Engineer: The target is a YdhG-like domain-containing protein from Pseudomonadota, possibly just one domain of it, and the binder is a nanobody. The site is mostly helical and lies near the target's C-terminus.

Target sequence: MTAHDERVDAYIERAAPFARPLLRQLRRDLHAASPALDESIRWGMPAFLHDGRIVAMLAAFKQHASLTLWRAGDNAARREGEGMGQFGRLTTLAELPNAATIAARVREAIARIAGGVPTPPRNREIRPEAVVPDELRAALDAHPAAAATFASFPPGQRREYVDWITEAKRDDTRARRLAQAIEWLAEGKTRNWKHERR

Starting nanobody: EVQLQESGGGLVQAGGSLRLSCAASGSLSEDHFMGWYRQAPGKQREVVAVITYRGYAYYVDSVKGRFTISRDNAKNTVYLQMNSLKPEDTAVYYCNVGEYDDGGYEEWGKGTLVTVSS

Here is the predicted structure of the unmutated complex.
Amino acid sequence: MTAHDERVDAYIERAAPFARPLLRQLRRDLHAASPALDESIRWGMPAFLHDGRIVAMLAAFKQHASLTLWRAGDNAARREGEGMGQFGRLTTLAELPNAATIAARVREAIARIAGGVPTPPRNREIRPEAVVPDELRAALDAHPAAAATFASFPPGQRREYVDWITEAKRDDTRARRLAQAIEWLAEGKTRNWKHERR
Amino acid sequence: EVQLQESGGGLVQAGGSLRLSCAASGSLSEDHFMGWYRQAPGKQREVVAVITYRGYAYYVDSVKGRFTISRDNAKNTVYLQMNSLKPEDTAVYYCNVGEYDDGGYEEWGKGTLVTVSS
């Protein structure tokens, strides 16, 4: 069993009372599925990692909780139903996926990682909250719909917005990009939504 | 071609308020930002606030909570409500229309002087 991260403890303690037992049960089931999982905080939410790759995330909202299980090597946006709220809005213990379901998904993700799926070395980035610039984080905090969209994206789509903001050399260009980013995120759009056929 | 006319500048005591207006002639698209910049004596012109066509605004830290940008697309007009004015807000204020990318379309007004005395 990997040591618990105190930041995940704090997150659960700050959650609404209904969500605390849900998050604790899911946390237990994730570690039971793989004792080698590391805990972290990514985008303000508990994340569970194998070899630095996210395999699961937990979140608590005012009226529900969510569990996201990611499969290694599956970065297609079309899989968002499976990765973003695939178990729906969780409000009671009875609504949780059972431990066997969680274990199967976690082991599948780990097996794909261990199977040598070529992922560029991500070793350079072990700073989950340091990816989002302070200016963007402050803007997202002021705009809940935009923040929800941003949090729902795969890491690559989040990085596209972050890079666009940080590439701005002039303060006025950055201000315009920040305002535009919030508008597009509030509308559910990716950074490259006009050119999404690559 | 878009032309910009600012109004509303003047002399005001510290702690006071002013409202700047800028009307744009010609057609603006949904890709055009409107914004306010200022240039204090001896300094470079700096962005103050920008607003998207759909009303999403960004403010520089020095004016957050004190200034409010808004736009009326039916009138092609952008406003800057300036409250709790300080002497360091003294500057020529310029209206701007632009795009979000560097080197894109840009037009400037002639500026309106705001003087804040203690």

Analyst: Numbering runs sequentially along each chain, without an antibody scheme. All structures and effects here come from a prediction model, with no binding measurements behind them. We compare each variant with the template, meaning the best design so far, and every swap is in the binder.

Engineer: Does R54Y, in CDR2, lose or gain predicted affinity?

Analyst: It loses a great deal. The binder's Arg54 rests against target Glu183 and forms salt bridges with Glu183 and Glu187. With tyrosine, the model cannot place the nanobody reliably. A neutral ring cannot pair with these acids as arginine does, which probably explains the loss.

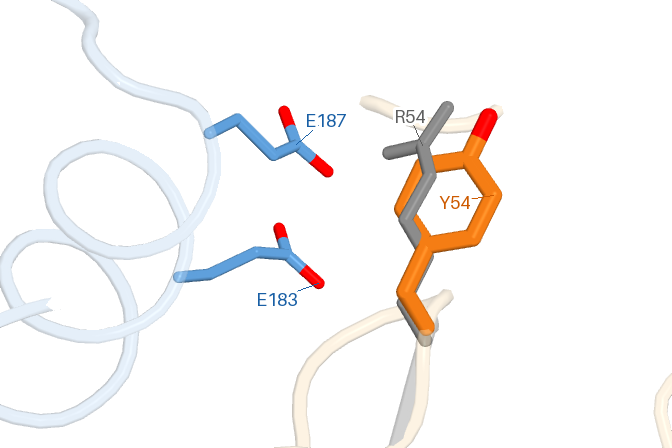
R54Y beside target Glu183 and Glu187, with the old side chain gray, the new one orange and target residues blue. The close-ups each come from a single predicted structure, whose polar contacts are dashed; the discussion ignores those that don't recur across predictions.

Engineer: Rate G98Q/E99Q/D102L in CDR3: helps, hurts or neutral?

Analyst: It hurts the prediction badly, leaving no dependable pose. In the template, Gly98 grazes target Arg176, the backbone of Glu99 hydrogen-bonds to that arginine, and Asp102 packs and hydrogen-bonds against target Thr173. Leucine cannot make that side-chain bond, and replacing glycine may constrain the loop, but no single swap can be blamed.

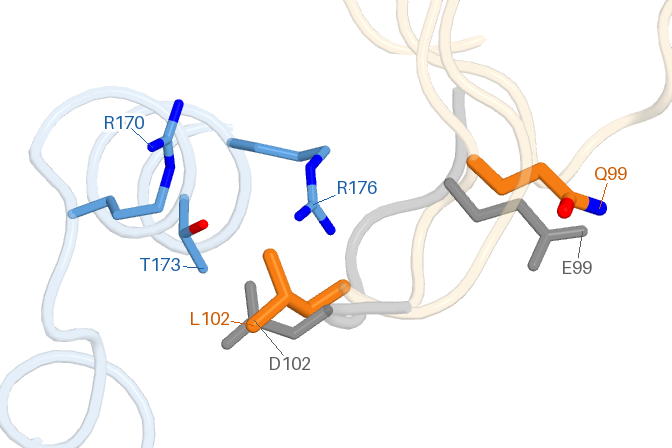
D102L and E99Q with target Arg170, Thr173 and Arg176.

Engineer: Is predicted binding preserved, improved or reduced after Y56L in CDR2?

Analyst: Sharply reduced. Tyr56 lies across target Ile182, Glu183 and Ala186, while the leucine variant has no trustworthy placement. Leucine is hydrophobic too, but it is shorter and branched, so it may fail to cover the surface that a flat ring spans.

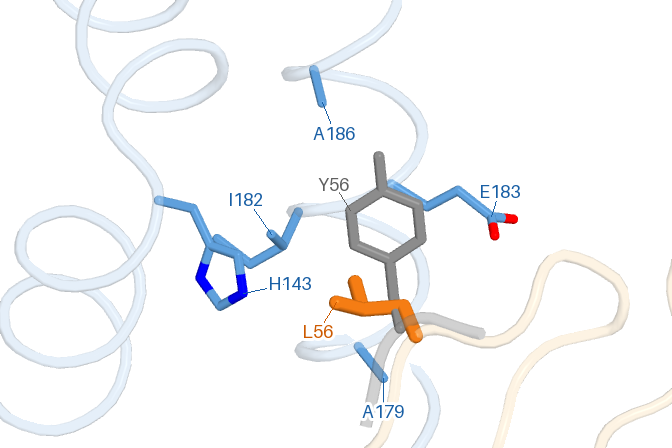
Y56L with target residues including Ile182, Glu183 and Ala186.

Engineer: Does T52R/R54E/E106I, spanning CDR2 and CDR3, gain or lose affinity in the model?

Analyst: It loses heavily, and the binding mode becomes uncertain. Thr52 normally sits against target Ala179 and hydrogen-bonds to Glu183. Glu106 pairs with target Arg176, although it is also near the like-charged Asp172. The variant adds bulk at 52, removes the charge at 106 and points an acid toward the target acids that Arg54 pairs with. Any of these could contribute.

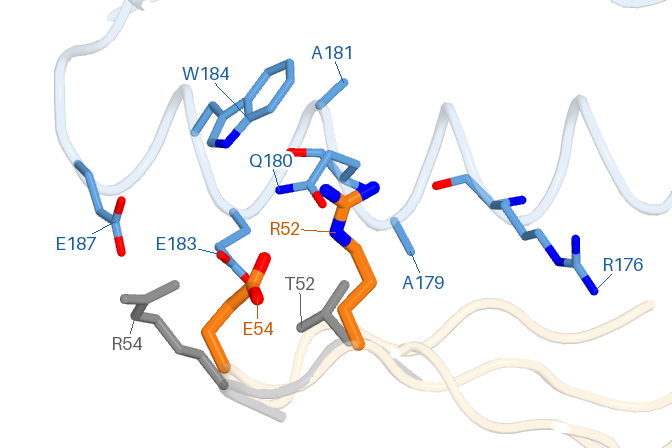
T52R and R54E laid onto the template's pose, with target residues including Ala179, Glu183 and Glu187.

Engineer: Does G98E/Y100W/D101N, all in CDR3, help, hurt or make no difference?

Analyst: It is predicted to hurt severely. The template's Tyr100 nestles against target Trp164 and Trp184, Asp101 forms a salt bridge with target Arg177, and Gly98 skims Arg176. The variant yields no credible complex. A larger ring, a lost charge and a side chain in place of glycine are all plausible causes.

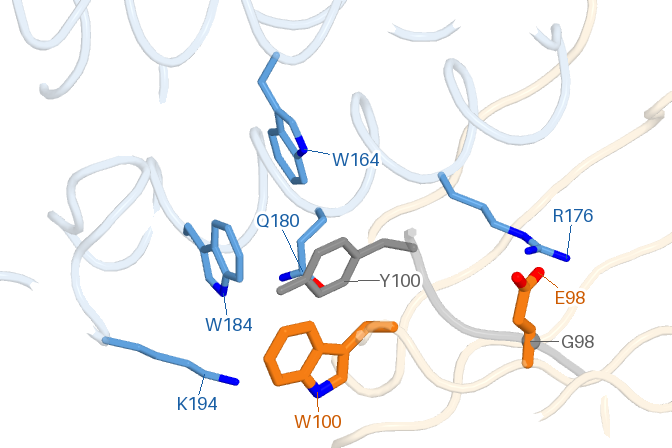
Y100W and G98E laid onto the template's pose, with target residues including Trp164, Arg176 and Trp184.

Engineer: Does Y58T in CDR2 preserve, improve or reduce modelled binding?

Analyst: It reduces it. Tyr58 covers target Ala175 and Leu178. Threonine hydrogen-bonds to the Ala175 backbone and touches Leu178 and Ala179. Elsewhere, Arg54 adds a backbone hydrogen bond to target Glu183, and Tyr56 reaches target His143. These additions apparently do not make up for the broad ring, so we keep the starting design.

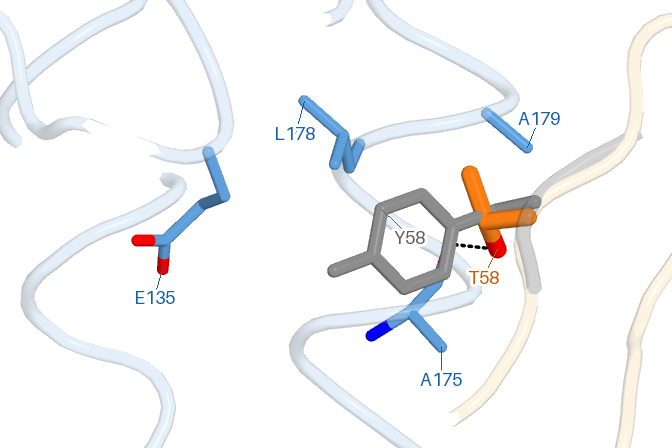
Y58T with target Glu135, Ala175, Leu178 and Ala179.

Engineer: Is T52R on its own expected to gain or lose affinity?

Analyst: It loses by a wide margin. Threonine fits against target Ala179 while hydrogen-bonding to Glu183, and with arginine the model finds no convincing arrangement. A positive charge near Glu183 sounds attractive, but there is probably too little room for such a long side chain. This swap could be enough to explain the earlier T52R/R54E/E106I result.

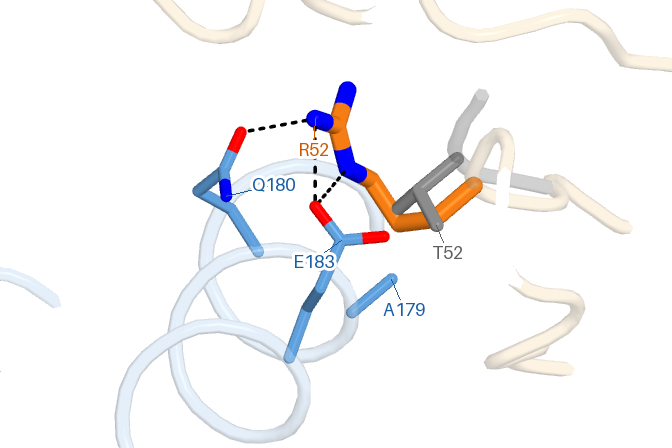
T52R with target Ala179, Gln180 and Glu183.

Engineer: How does R54K rate: helpful, harmful or neutral?

Analyst: Helpful in the prediction, so it becomes the template. Lysine still leans on target Glu183 and keeps the salt bridge to Glu187. However, it gives up arginine's bridge to Glu183 and sits near the like-charged target Lys189. Keeping the positive charge likely explains why it is tolerated, but the contacts do not explain the gain.

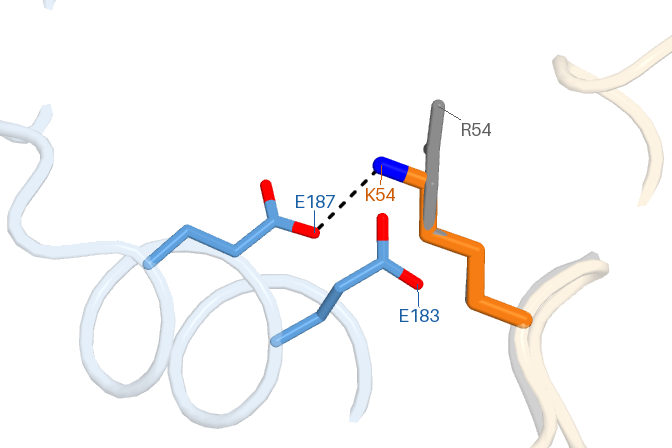
R54K with target Glu183 and Glu187.

Engineer: After F33Y in CDR1, is computed binding preserved, improved or reduced?

Analyst: Reduced. Phe33 touches target Arg176 and Gln180, whereas tyrosine keeps only Arg176. Thr52 gains packing against target Glu183, and Asp102 gains salt bridges to target Arg176 and Arg177, but Tyr100 comes away from Trp164 and Trp184. The added hydroxyl may shift CDR3 at the expense of that aromatic packing.

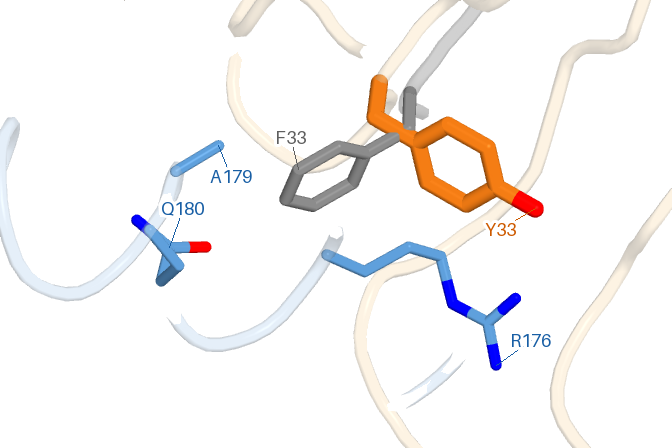
F33Y with target Arg176, Ala179 and Gln180.

Engineer: Does F33M lose or gain predicted affinity against the template?

Analyst: It gains, and we carry it forward. Methionine retains phenylalanine's contacts with target Arg176 and Gln180 and adds Ala179. Meanwhile, Asp102 replaces Glu106 as the binder's salt-bridge partner for Arg176. A nonpolar side chain without a rigid ring may settle more easily against this helix.

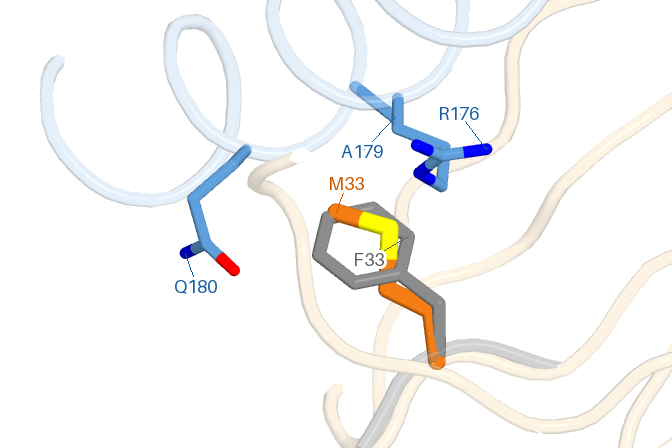
F33M with target Arg176, Ala179 and Gln180, the old binder laid onto the new pose.

Engineer: Rate M33Y/Y56F/Y58F, across CDR1 and CDR2: helps, hurts or neutral?

Analyst: It hurts greatly in the model, which no longer settles on a pose. The variant replaces the methionine lying against target Arg176, Ala179 and Gln180. It also strips the hydroxyls from Tyr56, over Ile182, Glu183 and Ala186, and Tyr58, over Ala175, Leu178 and Ala179. Tyrosine at 33 is a suspect given its earlier result, but the effects cannot be separated here.

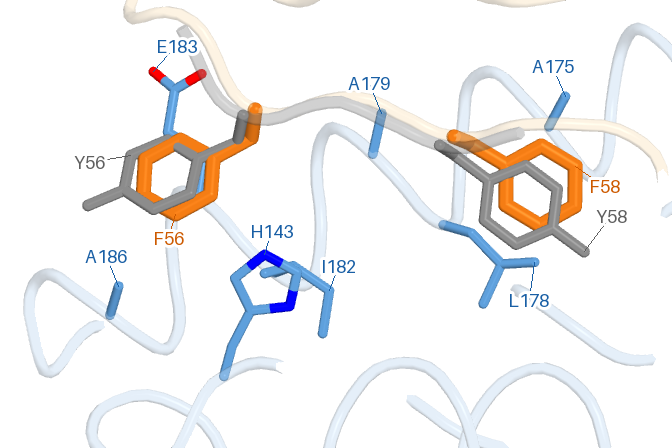
Y56F and Y58F with target residues including Ala175, Leu178, Ile182 and Ala186.

Engineer: Is expected binding preserved, improved or reduced with G104K in CDR3?

Analyst: Roughly preserved. Neither glycine nor lysine makes a lasting contact with the target, so the added charge seems to have nothing to work with. The template stays as it is.

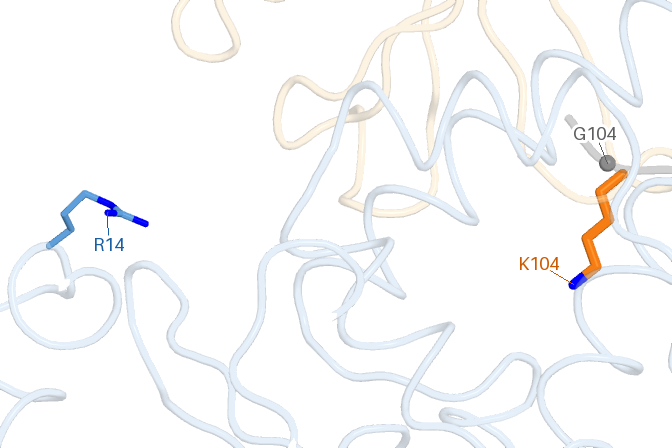
G104K with target Arg14.

Engineer: Does Y53H/A57P/E99H, in CDR2 and CDR3, lose or gain modelled affinity?

Analyst: It gains, and all three swaps enter the template. His53 only brushes target Glu183, as tyrosine does. Pro57 keeps alanine's light touch on target His143 and also grazes Ala179. His99 retains glutamate's backbone hydrogen bond to target Arg176, a bond that needs no particular side chain.

Elsewhere, Lys54 and Tyr100 gain backbone hydrogen bonds to target Glu183 and Arg177, respectively. Asn96 regains a hydrogen bond to Arg176 seen in the starting design, while Asp102 loses its salt bridge there. The loops may be seated better, but no individual swap can take the credit.

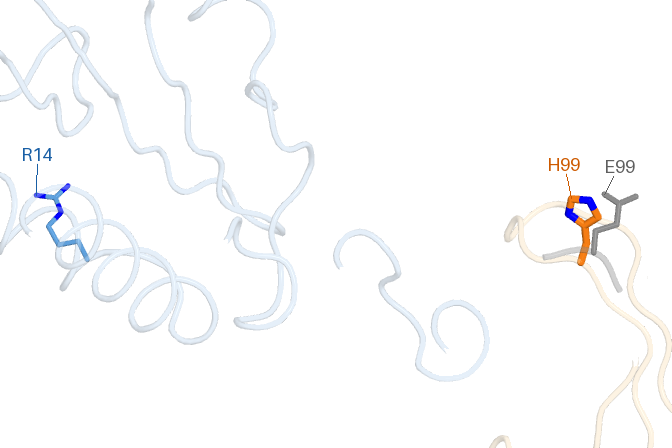
E99H with target Arg14.

Engineer: Is Y56F alone helpful, harmful or neutral?

Analyst: About neutral in the prediction, so the template keeps tyrosine. Phenylalanine covers the same target residues, Ile182, Glu183 and Ala186. Together with the leucine result, this suggests that the ring matters and the hydroxyl is dispensable.

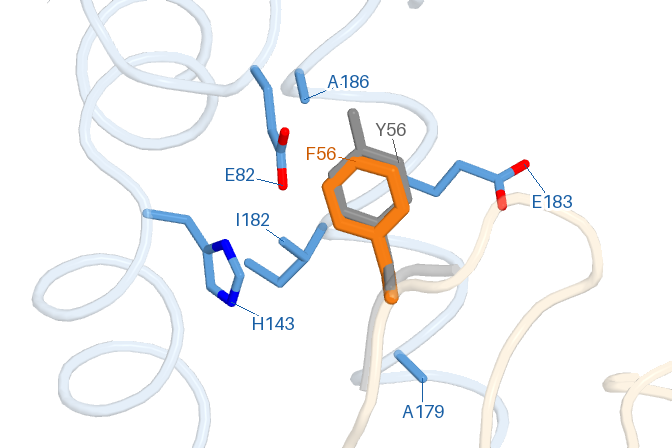
Y56F with target residues including Ile182, Glu183 and Ala186.

Engineer: Does M33L preserve, improve or reduce predicted binding?

Analyst: It improves it, and leucine joins the template. By this stage methionine packs only against target Arg176, and leucine does the same, so the contacts do not account for the gain. Leucine may offer a similar nonpolar surface with less flexibility to give up, consistent with aliphatic side chains faring better than rings here.

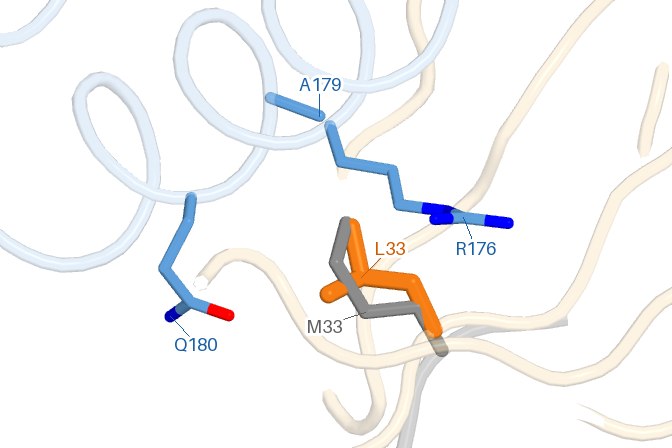
M33L with target Arg176, Ala179 and Gln180.

Engineer: Does K54D gain or lose computed affinity?

Analyst: It loses drastically. Lys54 lies along target Glu183 and Glu187, with a backbone hydrogen bond to the former and a salt bridge to the latter. With aspartate, no reliable complex emerges. An acid might suit nearby target Lys189, but repulsion from the glutamates probably dominates. Every variant lacking a positive charge here fares poorly.

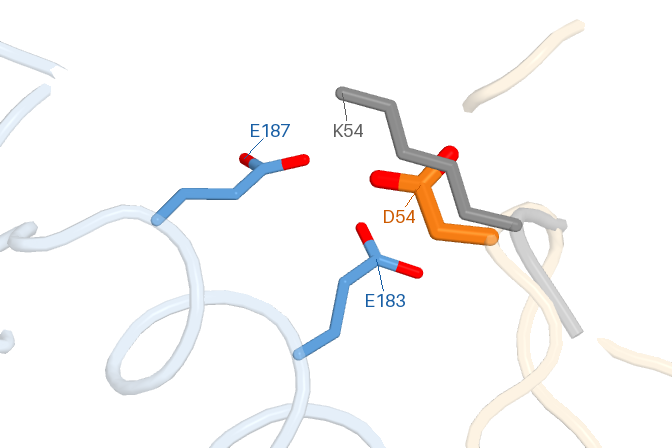
K54D laid onto the template's pose, with target Glu183 and Glu187.

Engineer: Rate N96L, at the base of CDR3: helps, hurts or neutral?

Analyst: It hurts predicted binding, so asparagine stays. Asn96 hydrogen-bonds to target Arg176, while leucine can only rest against it. Tyr100 also loses its backbone hydrogen bond to target Arg177 and its hydrogen bond to target Lys194. The asparagine may both satisfy the arginine's polar tip and help position the loop.

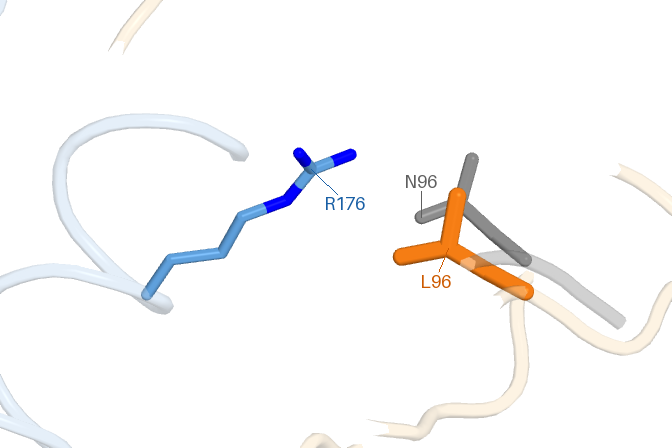
N96L with target Arg176.

Engineer: Which design is best overall?

Analyst: The one carrying F33L/Y53H/R54K/A57P/E99H. It is predicted to bind far better than the start, with a confidently modelled interface.

Final nanobody: EVQLQESGGGLVQAGGSLRLSCAASGSLSEDHLMGWYRQAPGKQREVVAVITHKGYPYYVDSVKGRFTISRDNAKNTVYLQMNSLKPEDTAVYYCNVGHYDDGGYEEWGKGTLVTVSS

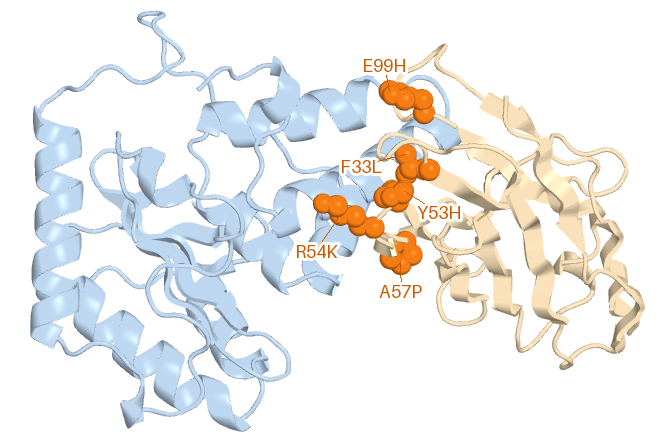
The final complex, with the target pale blue, the binder pale orange and side chains that differ from the start as orange spheres.

Engineer: What does this target want from a binder?

Analyst: The predictions favor surrounding target Arg176 with both packing and polar partners. On the binder, that means an aliphatic residue at 33, preferably leucine, and hydrogen bonds from Asn96, framework Tyr37 and the backbone at 99, with Glu106 supplying a salt bridge.

Along the target helix, they favor a small polar residue at binder position 52 and a positive charge at 54, preferably lysine, facing Glu183 and Glu187. Rings are preferred at 56, over Ile182 and Ala186, and at 58, over Ala175 and Leu178.

Framework Val47 and Val50 pack near target Ala175, Tyr100 meets Trp164 and Trp184, Asp102 bonds to Thr173, and Asp31 pairs with Lys194. These look worth keeping, although none is swapped alone.

The predictions argue against arginine at 52, tyrosine or an acid at 54, leucine at 56 or 96, threonine at 58 and tyrosine at 33. Adding a positive charge at 104, which makes no steady contact, brings no expected benefit.